# A nanobody against a Mesorhizobium DUF982 protein, swap by swap

The starting design is a 112-residue nanobody that sits along a helix and the following loop of a DUF982 domain-containing protein from Mesorhizobium. All structures and binding effects here are computed rather than measured, so they may be mistaken.

Target: MRSFSSPVYVRTDRLGLCYGVDHVQKAAEQLRKWSKRGPRWHKAMILCQSALEGDPIDPQIIRKAFQAAAKEADMLFPSD

Starting nanobody: EVQLVESGGGLVQAGGSLRLSCVASGIGSGLRIMAWYRQPPGNERDWVATINSRRAFYADSVKGRFTVSRDNAKNTLYLQMNSLEPEDTATYYCWDVLRDIWGQGTLVTVSS

In silico complex, binder last:
């Protein structure tokens, strides 16, 4: 299990509701749903896929990449 | 300190082939997750290919024409580019994804 140090909260299809992404599998699943796939998305996806295929990647590096991809896609839930 | 140096760029006619190299220096444990990006003149840097411990991934625009490979004994990443088109003209960069280190780039010009 490749757990994040803390969840990354992302938007859902429902207004005002968020989804906590707390490990690599969930992050990969979220990335696949997003239509905006810029440079940050590609980095996050490659790191997730590599970790799930057995590469020993620090989950906190993946968390950081995923958070950046979420911000790039305007999917990051406001923390205010 | 890890450094990446690309080479093998040049001028080639459409339909031709080139092989780019990216040599990593200052590295003790070898290459893990490596990528090729390219920046066409006047455009943004685009993803070309990635290689991890298990397999390679390619952008649709280069699939079937380009092959990424590596020689871990020599800490070298390669990009074999076949059936080159003028649209492949760009500066090609290698990137060590985990170390977040970029090479300086090598220019490829494909003439029609």
């Amino acid at each position: 299990m490749r757990s994040f140090s803390s969840p990354v909260y992302v938007r859902t299809d429902r207004l005002g509701l968020c989804y906590g992404v707390d490990h690599v599998q969930k992050a990969a699943e979220q990335l696949r749903k997003w239509s905006k796939r810029g440079p940050r998305w590609h980095k996050a996806m490659i790191l997730c896929q590599s970790a799930l295929e057995g590469d020993p990647i620090d989950p906190q590096i993946i968390r950081k990449a995923f958070q950046a991809a979420a911000k790039e896609a305007d999917m990051l839930f406001p923390s205010d | 300190e890890v450094q990446l140096v690309e080479s093998g760029g040049g001028l080639v006619q459409a339909g031709g082939s080139l092989r780019l190299s990216c040599v990593a220096s200052g590295i003790g444990s070898g290459l893990r997750i490596m990528a090729w990006y390219r920046q066409p003149p006047g455009n943004e840097r685009d993803w070309v290919a990635t290689i991890n411990s298990r397999r390679a991934f390619y952008a649709d625009s280069v699939k079937g024409r380009f092959t990424v490979s590596r020689d871990n004994a020599k800490n070298t990443l390669y990009l074999q580019m076949n059936s080159l088109e003028p649209e492949d003209t760009a500066t090609y960069y290698c990137w060590d994804v985990l170390r977040d280190i970029w090479g300086q780039g090598t220019l490829v010009t494909v003439s029609s």

Numbering is sequential along each chain, with no antibody scheme, and residues are the nanobody's unless assigned to the target.

Ile33 and Thr50 rest on target Ile46, while Trp47, Trp95, Val97 and Phe57 cover the target's His42, Lys43, Leu47 and Gln49, respectively. Arg32 and CDR2 residues 52 to 55 make polar contacts with the target's Ser50, Glu53, Asp55 and Pro56 backbone. Each variant is built on and compared with the template, meaning the best design so far.

## CDR3 and the polar side of CDR2

D100V scores far below the template. Asp100 only grazes target Lys43, and the variant cannot be placed reliably. Losing a negative charge near that lysine may contribute.

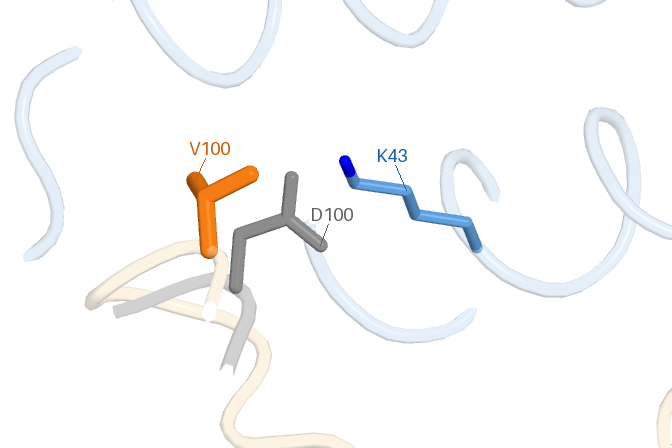
D100V beside target Lys43, with the old side chain gray, the new one orange and target residues blue. Each close-up shows one of several predicted models, with close polar atoms joined by dashes; the text goes by what most predictions agree on, which may be fewer bonds.

Predicted affinity is lower for N52R+F57E+V97I. The original residues hydrogen-bond to target Ser50 and lean on target Gln49 and Leu47. With no dependable structure for the variant, the blame cannot be divided.

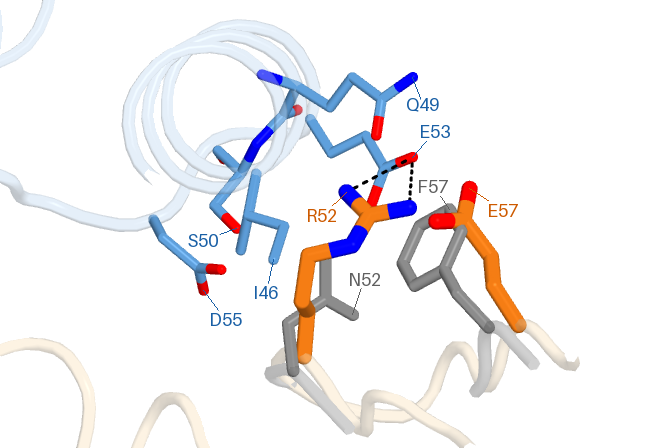
N52R+F57E near target Ile46, Gln49, Ser50 and Glu53.

D100T is expected to hurt. Threonine turns a marginal contact with target Lys43 into a hydrogen bond, and Arg54, Phe57 and Val97 gain packing, so the contacts don't explain the drop.

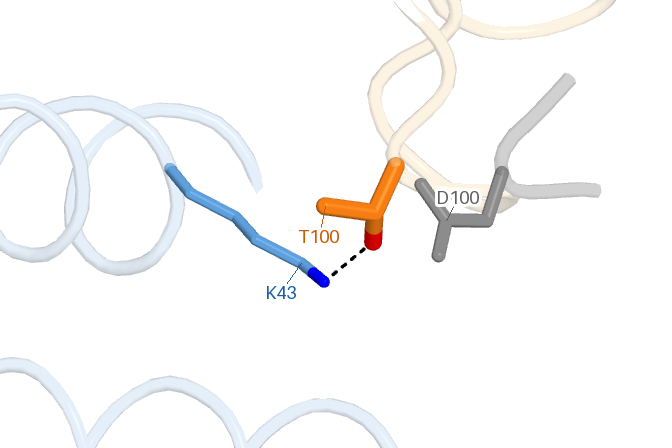
D100T next to target Lys43.

With S53D+R54I+D100F, computed binding goes down sharply, and the binding mode is uncertain. In the template, Ser53 hydrogen-bonds to target Asp55 and Arg54 to the target's Glu53 backbone. Adding an acid and removing a base plausibly clashes with this acidic patch, though Phe100 could also matter.

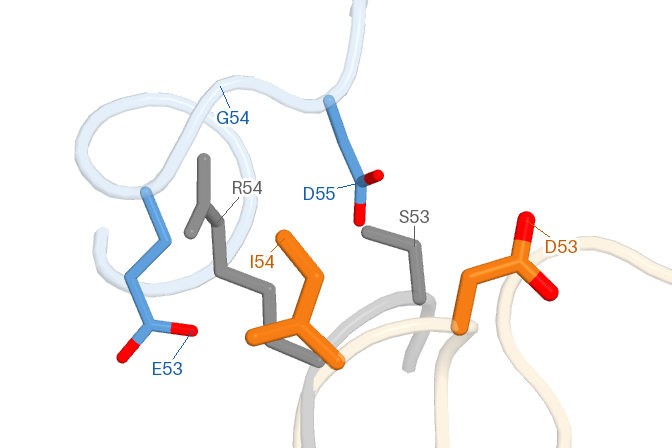
S53D+R54I laid onto the earlier design's pose, with target Glu53, Gly54 and Asp55.

F57Q scores about level with the template, which keeps Phe57. The ring's packing on target Gln49 gives way to glancing contact, perhaps offset by new packing from Tyr37 and Val97.

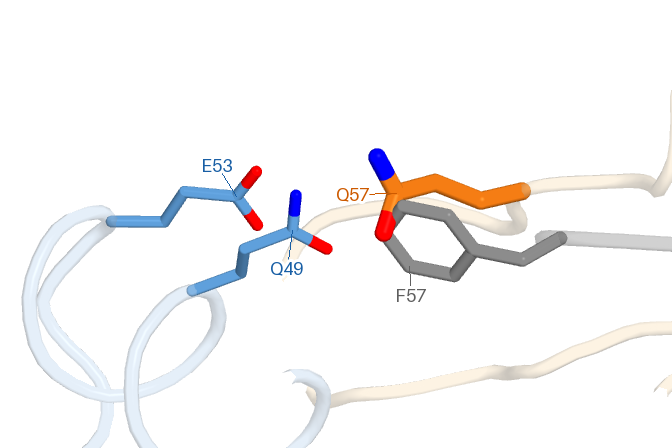
F57Q beside target Gln49 and Glu53.

## Around the target's hydrophobic patch

L98Y is disfavored by the calculation. Leucine only brushes target Leu47 and Ile57, whereas tyrosine packs against target Ile57 and Ile61, and Asp100 gains a salt bridge. These added contacts leave the loss unexplained.

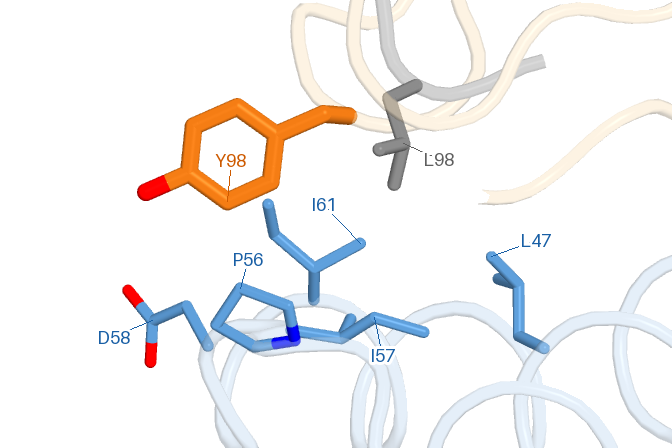
L98Y among target Leu47, Ile57 and Ile61.

T50S scores above the template and is carried forward. Both side chains touch target Ile46, but dropping threonine's methyl may let the surfaces settle together. In this new template, Asn52 also hydrogen-bonds to target Glu53, Tyr37 engages target Pro39, and Asp100 forms a salt bridge with target Lys43.

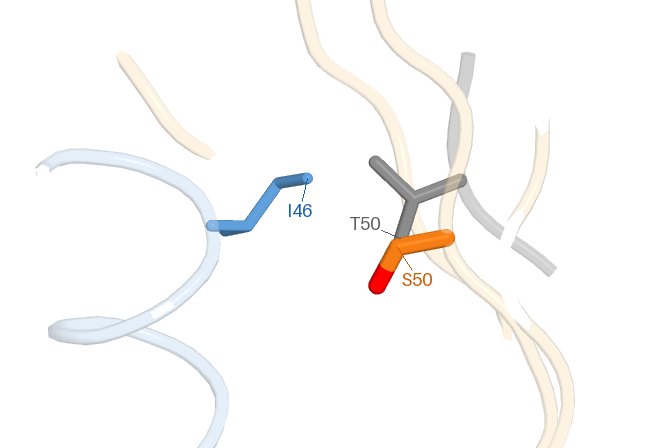
T50S against target Ile46.

Computed binding goes down with N52P+L98A. Proline packs along the helix and bonds to target Ser50 through backbone, but lacks asparagine's bond to target Glu53. Alanine gives up leucine's packing on target Leu47 and Ile57, and Tyr37 loses target Pro39. Either swap could be responsible.

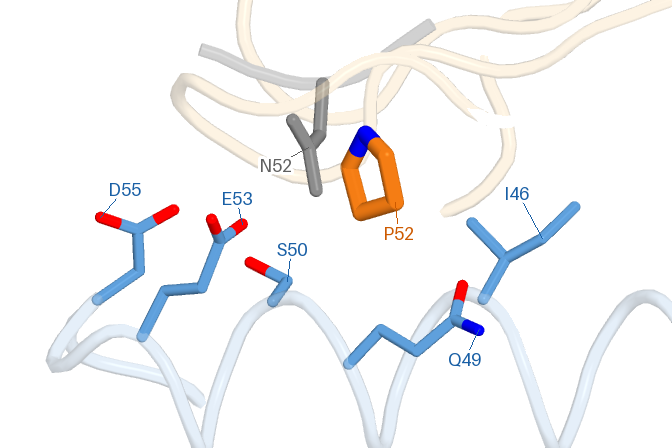
N52P with target Ile46, Gln49, Ser50 and Glu53.

N52F+D100E is strongly disfavored, and no trustworthy placement emerges. Glutamate preserves the charge facing target Lys43, whereas phenylalanine cannot reproduce the side-chain hydrogen bonds to target Ser50 and Glu53. That makes Phe52 a suspect, though an unproven one.

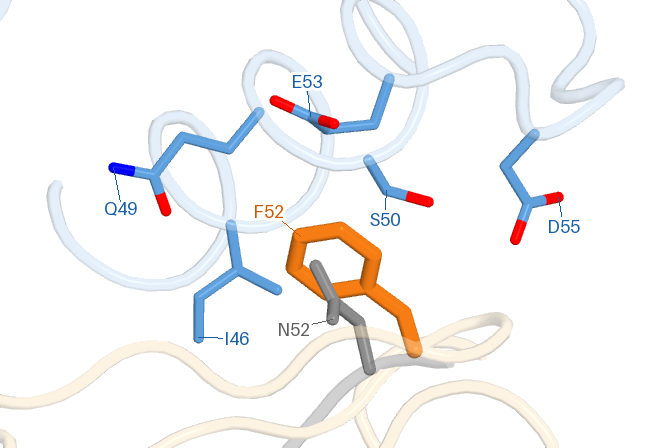
N52F facing target Ile46, Ser50 and Glu53.

For I33F+S53I, predicted affinity is much lower. Phe33 keeps isoleucine's contacts with target Ser50 and Ile57 but misses target Ile46. Ile53 presses a hydrocarbon against the charged target Asp55, likely a poor match, and Asn52 loses its bond to target Glu53.

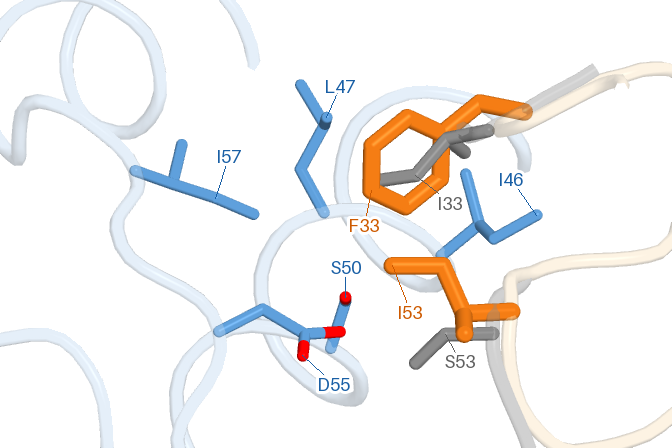
I33F+S53I near target Ile46, Ser50, Asp55 and Ile57.

I33F+D100N also scores far below the template. Phe33 again leaves target Ile46, and neutral Asn100 cannot keep the salt bridge to target Lys43. The repeat suggests that the ring fits badly, although it is never tested alone.

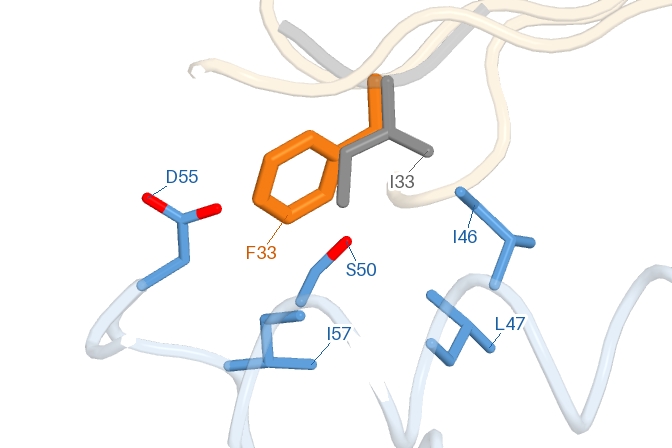
I33F with target Ile46, Ser50, Asp55 and Ile57.

W95F+V97I is expected to help a great deal and becomes the template. The smaller ring still lies against target Lys43, while Ile97 extends valine's contact with target Leu47 to target Lys43 and Ile46. Shrinking one side chain may make room for the other, but the credit belongs to the pair.

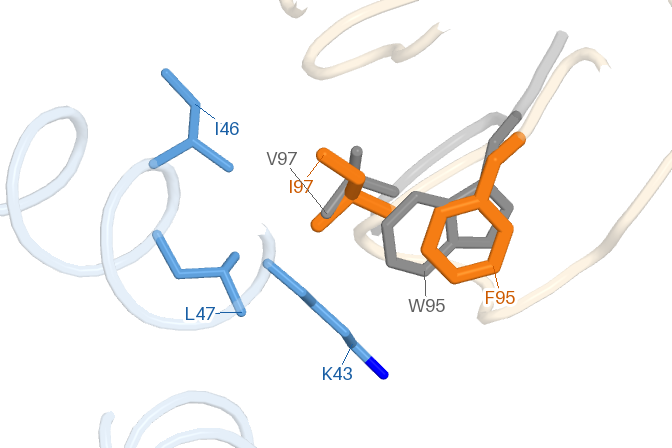
W95F+V97I against target Lys43, Ile46 and Leu47.

## CDR2 and its neighbors at the acidic patch

The calculation disfavors N52R+F57Q+I97V. Arg52 trades asparagine's hydrogen bonds for one to target Gln49 and a salt bridge with target Glu53. Meanwhile, positions 33, 52, 57 and 97 all stop packing on target Ile46, which may outweigh the new charge pair.

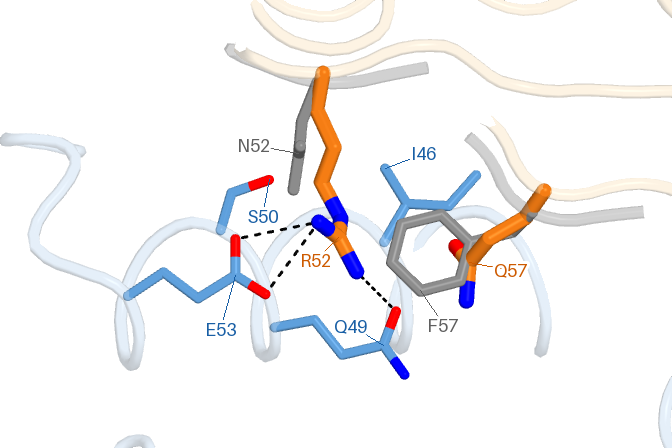
N52R+F57Q beside target Ile46, Gln49, Ser50 and Glu53.

I33S+S53R+F95G sends computed binding far down. Ser33 loses isoleucine's hold on target Ile46 and Ile57, and glycine leaves no side chain to cover target Lys43. Arg53 reaches target Asp55, apparently too little to replace the missing nonpolar surface.

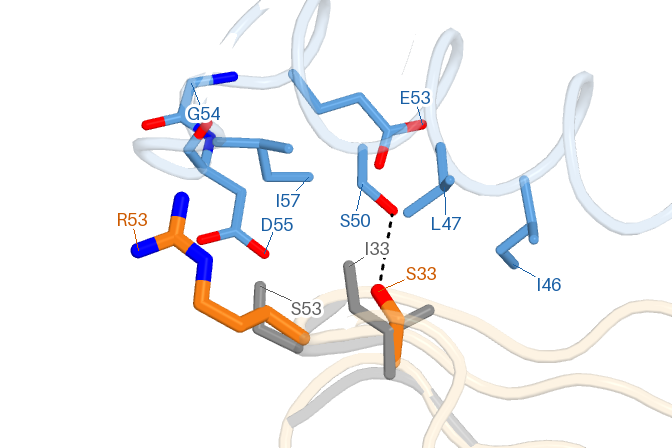
I33S+S53R near target Ile46, Ser50, Asp55 and Ile57.

N52D+R54K+R55H scores below the template. Asp52 still bonds to target Ser50 but brings a negative charge close to target Glu53, just as His55 gives up the salt bridge to it. Lys54 bonds to that glutamate's backbone where arginine packed against it. Poorer charge matching is a reasonable reading.

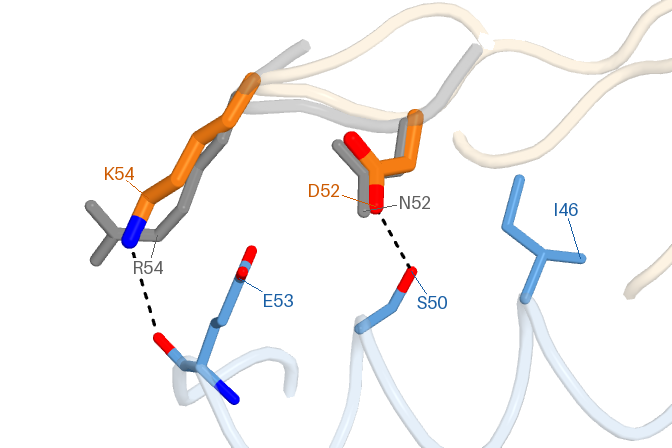
N52D+R54K with target Ile46, Ser50 and Glu53.

S50T+N52R+S53G is expected to hurt badly. Arg52 forms salt bridges with target Glu53 and Asp55, yet Gly53 has no lasting contact, and Ile33, Arg54 and Phe57 each lose packing. Thr50 still meets target Ile46, but reverses a previously favored swap and may share the blame.

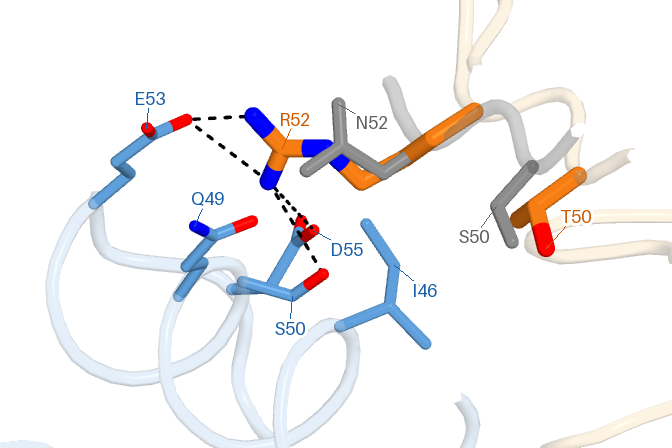
S50T+N52R facing target Ile46, Ser50, Glu53 and Asp55.

## CDR1 and the end of CDR3

Predicted affinity is far lower with I33V+S53G+D100Y. The shorter Val33 keeps target Ile46 but not target Ile57, Gly53 loses a light touch on target Asp55, and Tyr100 forfeits the salt bridge to target Lys43. These losses may add up.

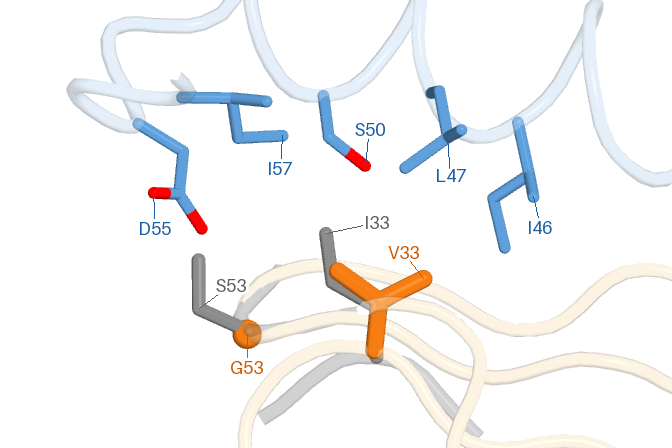
I33V+S53G near target Ile46, Asp55 and Ile57.

I97V+L98V+D100S is favored by the calculation and becomes the template. Val97 retains target Ile46 and Leu47 but releases target Lys43, which Ser100 now holds by a hydrogen bond in place of the salt bridge. Val98 drops leucine's packing on target Ile57 and only skims the surface, while Ile33 gains target Ser50. Smaller side chains may seat CDR3 more comfortably, but the contacts offer no clear explanation.

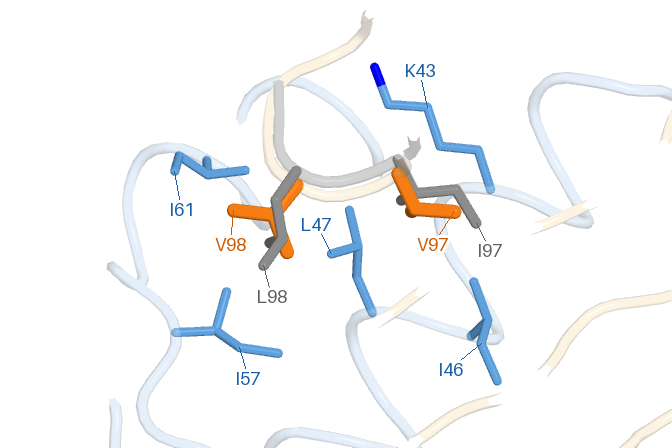
I97V+L98V among target Lys43, Ile46, Leu47, Ile57 and Ile61.

## The whole interface

The best design overall is T50S+W95F+L98V+D100S, with position 97 back at its original valine. It scores far above the start, and its interface is modelled with confidence.

Final nanobody: EVQLVESGGGLVQAGGSLRLSCVASGIGSGLRIMAWYRQPPGNERDWVASINSRRAFYADSVKGRFTVSRDNAKNTLYLQMNSLEPEDTATYYCFDVVRSIWGQGTLVTVSS

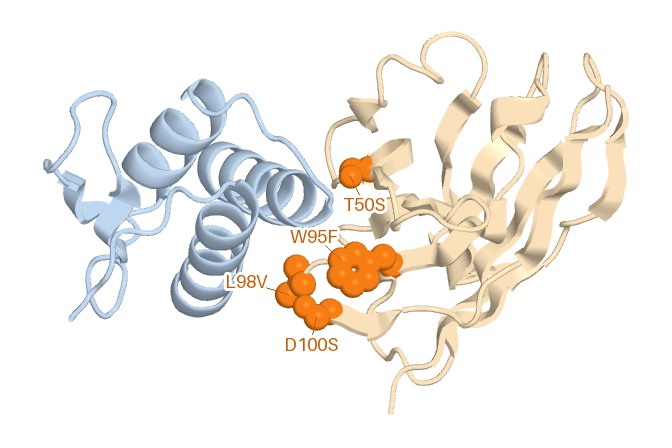
The final complex, with the target pale blue, the nanobody pale orange and side chains that differ from the start as orange spheres.

The predictions favor moderately sized nonpolar side chains over the target's Ile46, Leu47 and Ile57: isoleucine at 33 and valine or isoleucine at 97, with a small serine at 50. Phe95 covers target Lys43, and framework Tyr37 and Trp47 meet target Pro39 and His42. Position 57 tolerates either phenylalanine or glutamine.

Toward the target's Ser50, Glu53 and Asp55, they favor hydrogen bonding from Asn52 and Ser53, backed by Arg54 and Arg55. Every variant replacing Ile33, Asn52 or Ser53 scores lower, though always with other swaps present. Position 100 is best served by aspartate or, alongside Val97 and Val98, serine.

The calculations argue against valine or threonine at 100 and tyrosine at 98. Less directly, they discourage adding acids or greasy side chains at the acidic patch and stripping away packing at 33 and 95. An extra hydrogen bond or salt bridge does not by itself mean higher predicted affinity.